Researcher: The target is a bacterial DUF4325 domain-containing protein: MSYTIDLELYRTKGAKIFTGRDRGREVRIACKIDSVAEQYDKIDIIIPSDLFSINPSFFEELFINVVKKYKEDKFYEKFNFMNKGEYPYEKPLKEAIKRILRENTALD

The starting binder is a nanobody: QVQLQESGGGLVQPGGSLRLSCAASGSDFSNNAFGWYRQPPGKQREWVATIATSGLTEYADSVKGRFAISRDNAKNTVYLQMNDLKPEDTAVYYCNAGVGIRQSWGQGTQVTVSS

Structure prediction before any mutation:
């Protein structure tokens, strides 16, 4: 079973940027990504068009619990990304995942 | 890895219809999301439509009500039915697949809407 999270629904009015840990946390709670990941085998994340930037801190807070729970390989198996635009989201996403896993490993 | 090949482009009169196909090769077609994009002459590539793994569809405002995206999981093929075509729909149309964090693109097919 699969579910869709369209980040357009969580874009601040008029914003071309997803940034900030607080905003990442707000979106994580609003889209219920943690419970959705437990209920569905596949989650499509849709990246809006016209974005200038998505900060690693935003992705970090958005995905922190699912990345800690599933680790890198399972996260990539559960999540698909669709980019409506041309912004190269992959680099900040990979950085966020690396930061999450570095902190998790260090605390173990 | 997913490889994508578009087909079905061509020359069509205004008001006409055209159906684009995107053949996907690789495993796990039913677990991927797909989209169509287009690049009009001299302009940036723009999003046209998405069909999620769940089957949810979304459309750009400029094509809503005229275009329909669909998928056939048995044939590993995504379609774009284009109706009521207008000169401004002239573009190279690209199929796209989201597979994990990766994006895969086809080579594109030309659609020309002209009298």
């Amino acid at each position: 079973m699969s579910y869709t999270i369209d980040l357009e629904l969580y874009r601040t009015k008029g914003a071309k940027i997803f940034t900030g840990r607080d905003r990442g946390r707000e979106v994580r709670i609003a889209c219920k990504i943690d419970s959705v990941a437990e209920q569905y085998d596949k989650i499509d994340i849709i990246i809006p068009s016209d974005l200038f930037s998505i900060n690693p801190s935003f992705f970090e807070e958005l995905f922190i619990n699912v990345v800690k729970k599933y680790k890198e390989d399972k996260f990539y198996e559960k999540f698909n990304f669709m980019n409506k635009g041309e912004y190269p989201y992959e680099k900040p996403l990979k950085e966020a995942i690396k930061r999450i896993l570095r902190e998790n490993t260090a605390l173990d | 890895q997913v490889q994508l090949q578009e087909s079905g482009g061509g020359l069509v009169q205004p008001g006409g219809s055209l159906r684009l196909s995107c053949a996907a090769s690789g495993s796990d077609f039913s677990n991927n999301a797909f989209g169509w994009y287009r690049q009009p002459p001299g302009k940036q590539r723009e999003w046209v439509a998405t069909i999620a793994t769940s089957g949810l569809t979304e459309y750009a405002d400029s094509v809503k009500g005229r275009f329909a995206i669909s998928r056939d999981n048995a044939k590993n093929t995504v379609y774009l039915q284009m109706n009521d075509l207008k000169p401004e729909d002239t573009a190279v149309y690209y199929c796209n697949a989201g597979v994990g964090i990766r994006q895969s693109w086809g080579q594109g097919t030309q659609v020309t809407v002209s009298s």

Modeller: All structures and outcomes here are computed from models of the binding interface, not measured.

Researcher: What does A33V, in the binder's CDR1, do?

Modeller: Predicted affinity increases. Ala33 rests against the target's Met82, and valine keeps that contact while also reaching target Asp44. The binder's framework Tyr37 now meets Met82 too. The extra methyl groups probably fill spare room beside the methionine. This design becomes the parent.

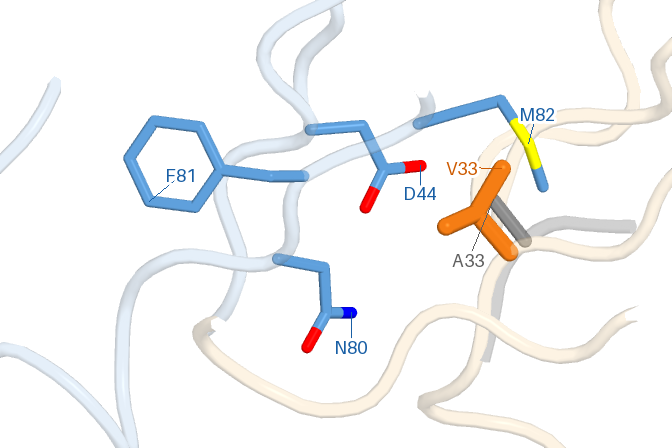
A33V with target Asp44 and Met82, showing the old side chain in gray, the new one in orange and target residues in blue. The close-ups each come from a single predicted structure, whose polar contacts are dashed; only those that persist from model to model count as bonds in the text.

Researcher: What about G100V, in CDR3?

Modeller: It is predicted to weaken binding greatly. The binder's Gly100 uses its backbone to hydrogen-bond with target Asn80 and the backbone of Phe81. With valine, no reliable complex emerges, perhaps because a branched side chain cannot fit where the chains run so close. The parent stays.

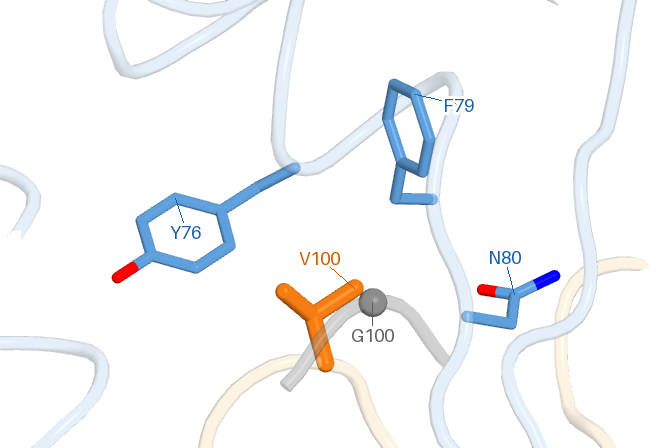
G100V beside target Tyr76, Phe79 and Asn80.

Researcher: And pairing it with a CDR2 substitution, as E58N/G100V?

Modeller: Predicted affinity again decreases sharply. The binder's Glu58 forms a salt bridge with target Lys84 but lies near the like-charged Asp6, so neutral asparagine would remove both attraction and repulsion. The variant cannot be placed reliably, and since G100V alone has that effect, E58N cannot be judged.

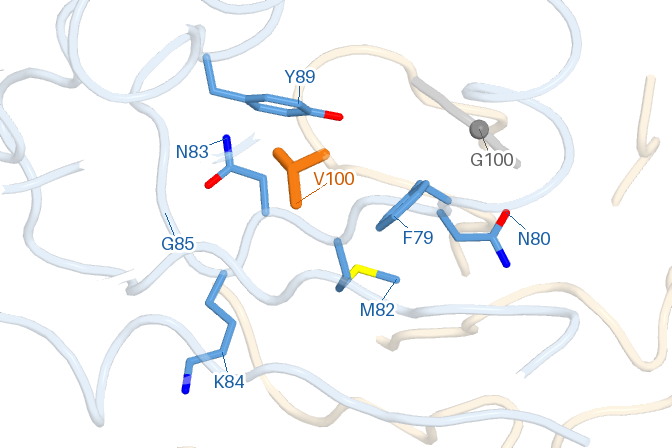
G100V, laid onto the parent's pose, with target residues including Phe79 and Asn80.

Researcher: How does A52L, in CDR2, fare?

Modeller: Predicted affinity decreases. Ala52 only grazes target Thr4 and Asp44, whereas leucine presses against Thr4 and Ile46. Nearby contacts shift: the binder's Thr53 and Ser54 stop packing against target Ser2, though Thr53 gains a hydrogen bond to it. The bulk may nudge the loop out of its better fit, and alanine is kept.

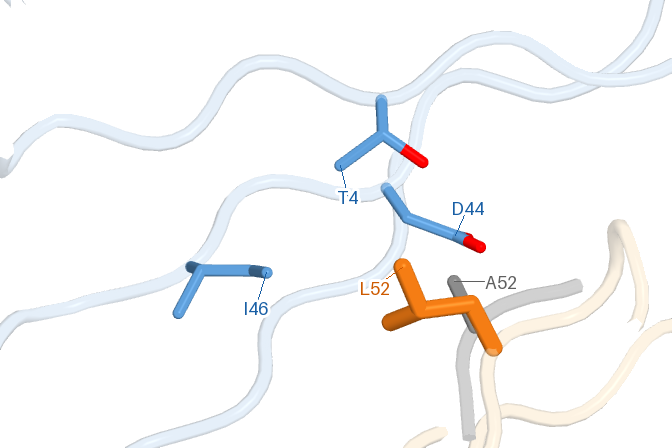
A52L with target Thr4, Asp44 and Ile46.

Researcher: What comes of N32Y, in CDR1?

Modeller: Predicted affinity is essentially unchanged. Asparagine and tyrosine both just brush target Asn80, so the aromatic ring apparently finds no new surface to cover. The parent keeps Asn32.

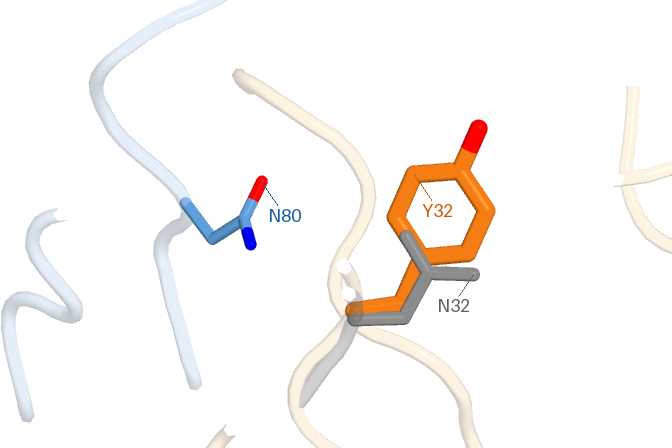
N32Y beside target Asn80.

Researcher: What happens with G100Q/I101E, both in CDR3?

Modeller: The pair is predicted to weaken binding severely, and no trustworthy arrangement is found. In the parent, Ile101 lies against target Tyr76, Glu90, Leu93 and Lys94. Glutamate would bring a negative charge to a partly hydrophobic patch that already holds Glu90, while glutamine might crowd the backbone pairing at position 100. Either could be responsible.

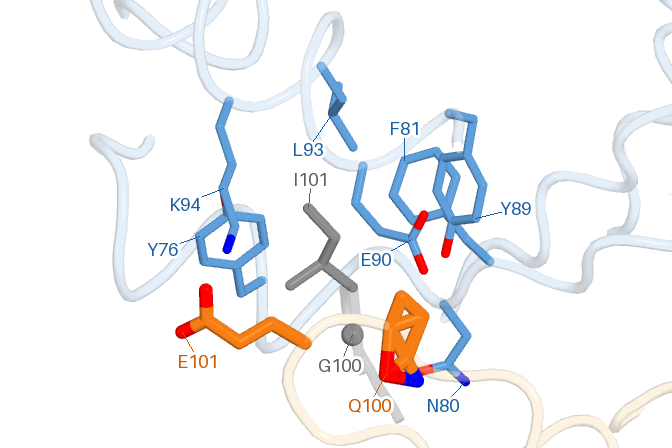
G100Q/I101E, laid onto the parent's pose, with target Tyr76, Glu90, Leu93 and Lys94.

Researcher: And T50I/G100A, spanning CDR2 and CDR3?

Modeller: This round is predicted to strengthen binding. Thr50 hardly reaches target Ile46, Met82 and Lys84, but isoleucine settles against them, a good match for their nonpolar carbons. Ala100 preserves the backbone hydrogen bonds to target Asn80 and Phe81 and adds contact with Tyr76, so a methyl group seems to fit where valine does not. Neither substitution can take sole credit, and both join A33V in the parent.

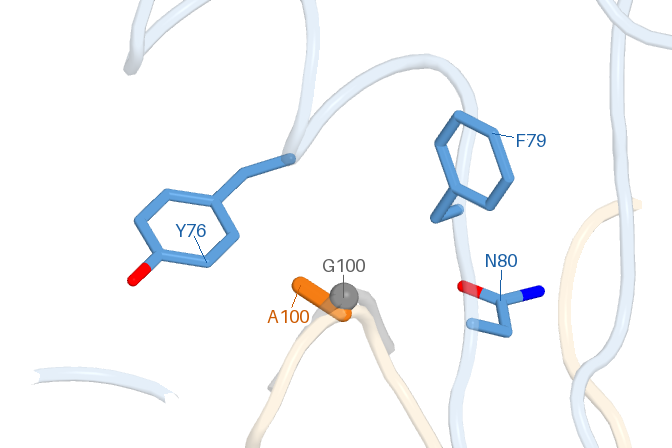
G100A with target Tyr76, Phe79 and Asn80.

Researcher: What does L56R do in CDR2?

Modeller: It is predicted to weaken binding, so leucine stays. Both side chains only skim target Thr4, and arginine finds no charged partner. The binder's Ser54 loses its hydrogen bond to Thr4, suggesting an indirect cost.

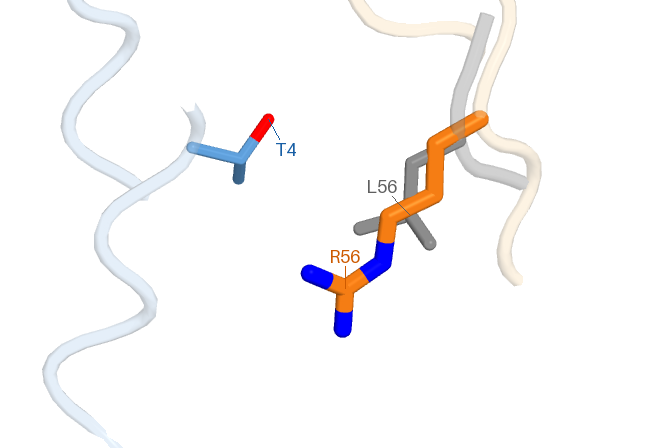
L56R beside target Thr4.

Researcher: How about Q103T, in CDR3?

Modeller: Predicted affinity decreases steeply. Gln103 hydrogen-bonds to the target's Phe81 backbone and to Tyr89, and leans on Met82. Threonine loses all of this and just grazes Glu90, while the binder's Ile101 loses its backbone hydrogen bond to Tyr89. Although polar, threonine is probably too short to span the gap.

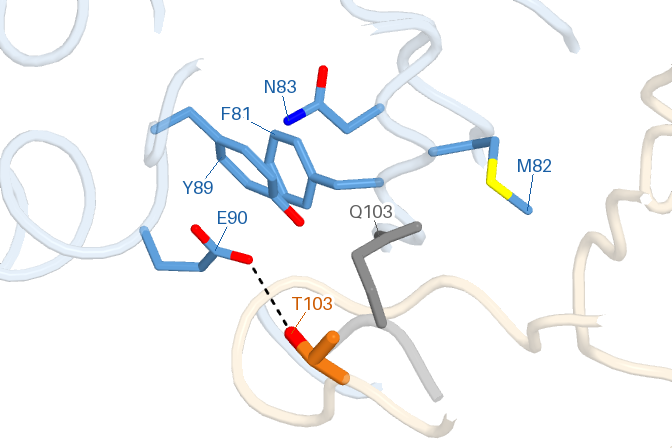
Q103T with target Phe81, Met82, Tyr89 and Glu90.

Researcher: And G98A, in the same loop?

Modeller: Predicted affinity increases. Gly98 has only faint contact with target Asn80, Phe81 and Met82, whereas alanine sits against Met82. The binder's Ile101 also shifts, gaining target Phe81 but giving up Glu90 and its hydrogen bond to Tyr89. Better coverage of the methionine plausibly explains the gain, and Ala98 enters the parent.

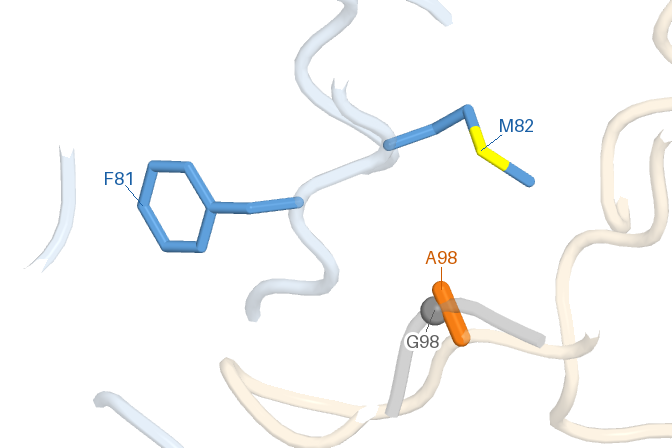
G98A with target Phe81 and Met82.

Researcher: What does A100V do on this parent?

Modeller: A large decrease in affinity is predicted. Ala100 touches target Tyr76 while its backbone bonds to Asn80 and Phe81, but valine again leaves no dependable complex. That supports a tight size limit here, and alanine stays.

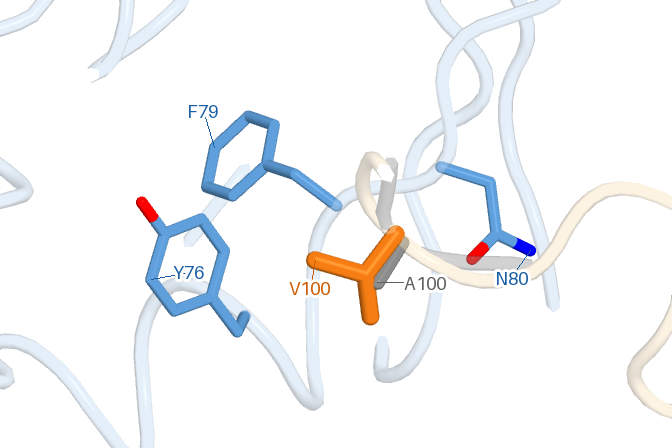
A100V beside target Tyr76, Phe79 and Asn80.

Researcher: What about F34G/A98Y, in CDR1 and CDR3?

Modeller: Together they are predicted to weaken binding greatly, with no credible placement of the binder. Tyrosine may be too large for the space Ala98 occupies against target Met82. Phe34 scarcely meets Met82, but this position usually points into a nanobody's core, where glycine would leave a cavity. The two effects cannot be separated.

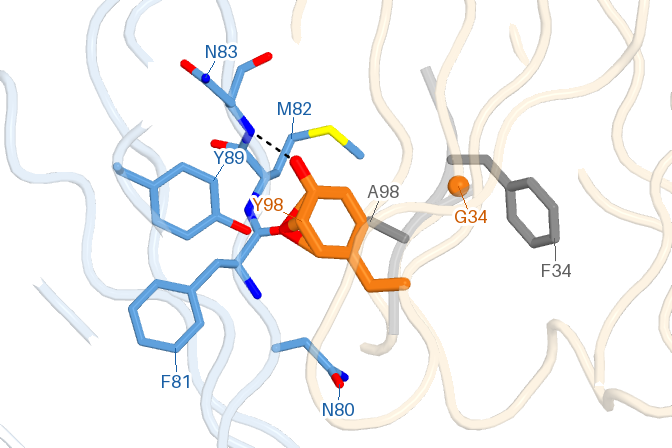
F34G/A98Y with target Asn80, Phe81, Met82 and Tyr89.

Researcher: How does V99Q, in CDR3, turn out?

Modeller: Predicted affinity holds about level. Either side chain makes only glancing contact with target Lys42 and Asn80, and the new amide gains no hydrogen bond to them. Val99 is retained.

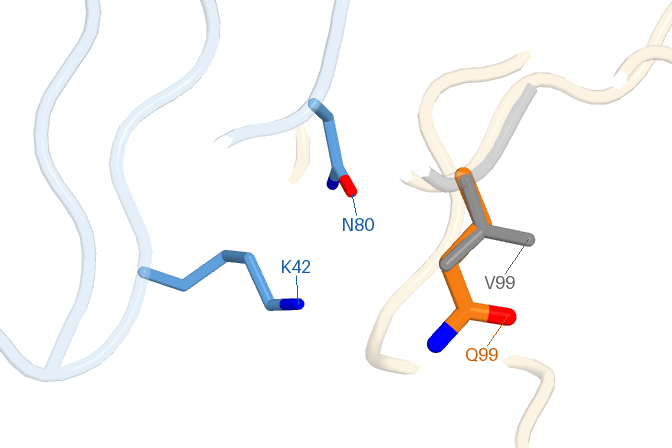
V99Q beside target Lys42 and Asn80.

Researcher: And S54P, in CDR2?

Modeller: Predicted affinity decreases sharply. Ser54 rests on target Ser2 and hydrogen-bonds to Thr4. Proline, with neither a hydroxyl nor a backbone NH, only brushes Ser2. The binder's Thr53 also loses its packing and backbone hydrogen bond with target Asp44. The loop seems to rearrange, and new hydrogen bonds to target Met1 and Thr4 apparently do not compensate.

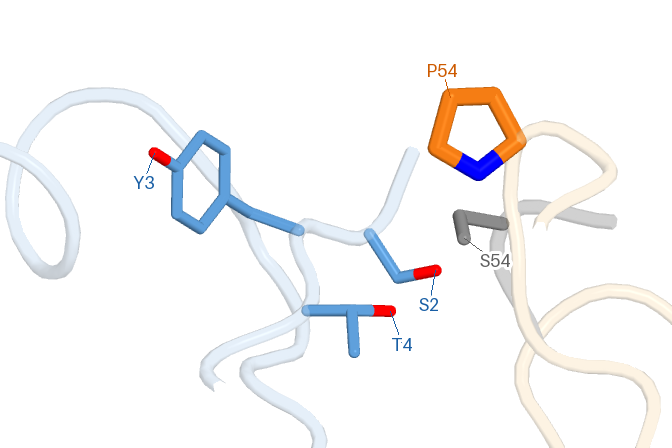
S54P with target Ser2, Tyr3 and Thr4.

Researcher: What follows from A98S/I101F, within CDR3?

Modeller: This pair is predicted to weaken binding considerably. Serine gives up Ala98's close contact with target Met82. Phenylalanine keeps Ile101's contacts with target Tyr76 and Lys94, but trades Phe81 and Tyr89 for Glu90. A hydroxyl may suit the methionine poorly, or the flat ring may fit worse than isoleucine; this round cannot say which.

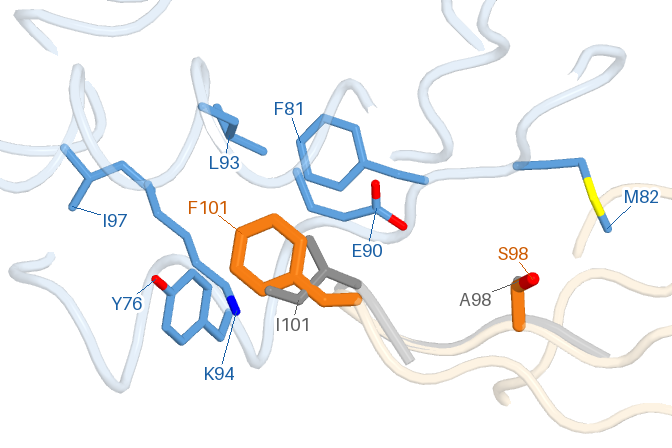
A98S/I101F with target Tyr76, Phe81, Met82, Glu90 and Lys94.

Researcher: And F34L/I50P, in CDR1 and CDR2?

Modeller: Predicted affinity decreases greatly. Leucine, like Phe34, hardly reaches target Met82. Proline keeps Ile50's contact with Met82 but loses Ile46 and Lys84, and the binder's Ala98 comes away from Met82. Proline may distort the strand, though an altered core from F34L could contribute. The parent stands.

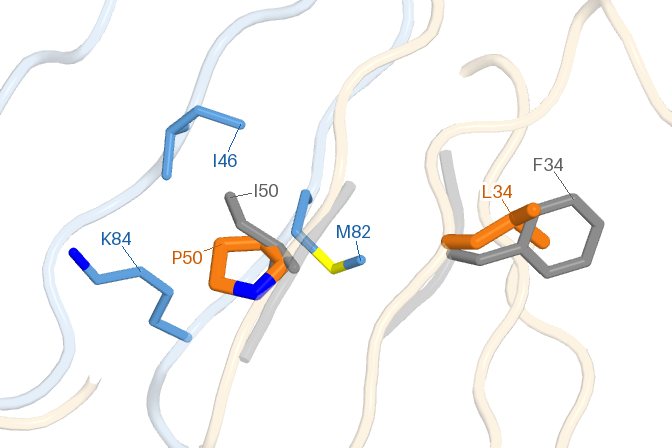
F34L/I50P with target Ile46, Met82 and Lys84.

Researcher: Which design is best overall?

Modeller: The one carrying A33V/T50I/G98A/A100 changes from the start, that is A33V/T50I/G98A/G100A, whose predicted affinity is far higher than the starting nanobody's and whose interface is confidently modelled: QVQLQESGGGLVQPGGSLRLSCAASGSDFSNNVFGWYRQPPGKQREWVAIIATSGLTEYADSVKGRFAISRDNAKNTVYLQMNDLKPEDTAVYYCNAAVAIRQSWGQGTQVTVSS

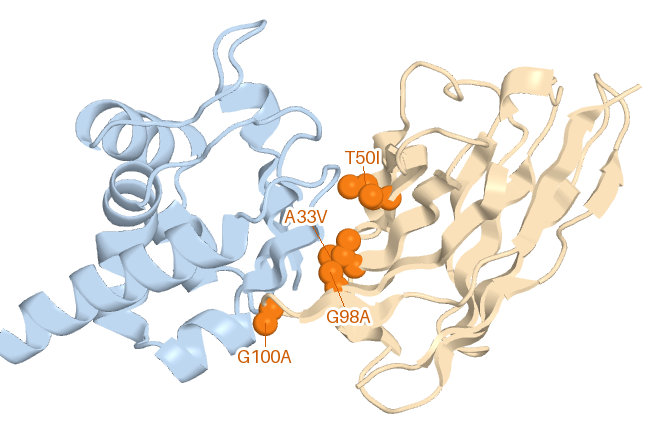
The whole final complex, with the target in pale blue, the binder in pale orange and the side chains of A33V/T50I/G98A/G100A as orange spheres.

Researcher: What does this target want from a binder?

Modeller: The predictions favor modest hydrophobic growth around the target's Met82, supplied by the binder's Val33, Ile50 and Ala98. Binder position 100 should stay small, with its backbone bonded to target Asn80 and Phe81, and Ile101 suits the patch around target Tyr76. At binder position 103, long, polar glutamine is favored over threonine, although its contacts are not evident in the final model.

In CDR2, Thr53 and Ser54 provide hydrogen bonds to target Ser2, Thr4 and Asp44. The binder's Tyr37 and Trp47 lie against target Lys84 and Glu58 pairs with its charge, though none is tested alone.

The predictions argue against valine at binder position 100, leucine at 52, arginine at 56 and proline at 54. Proline at 50, replacing Phe34 or Ile101, and going beyond alanine at 98 also look risky, but appear only in paired substitutions. The substitutions at 32 and 99, which make little contact with the target, offer no predicted gain.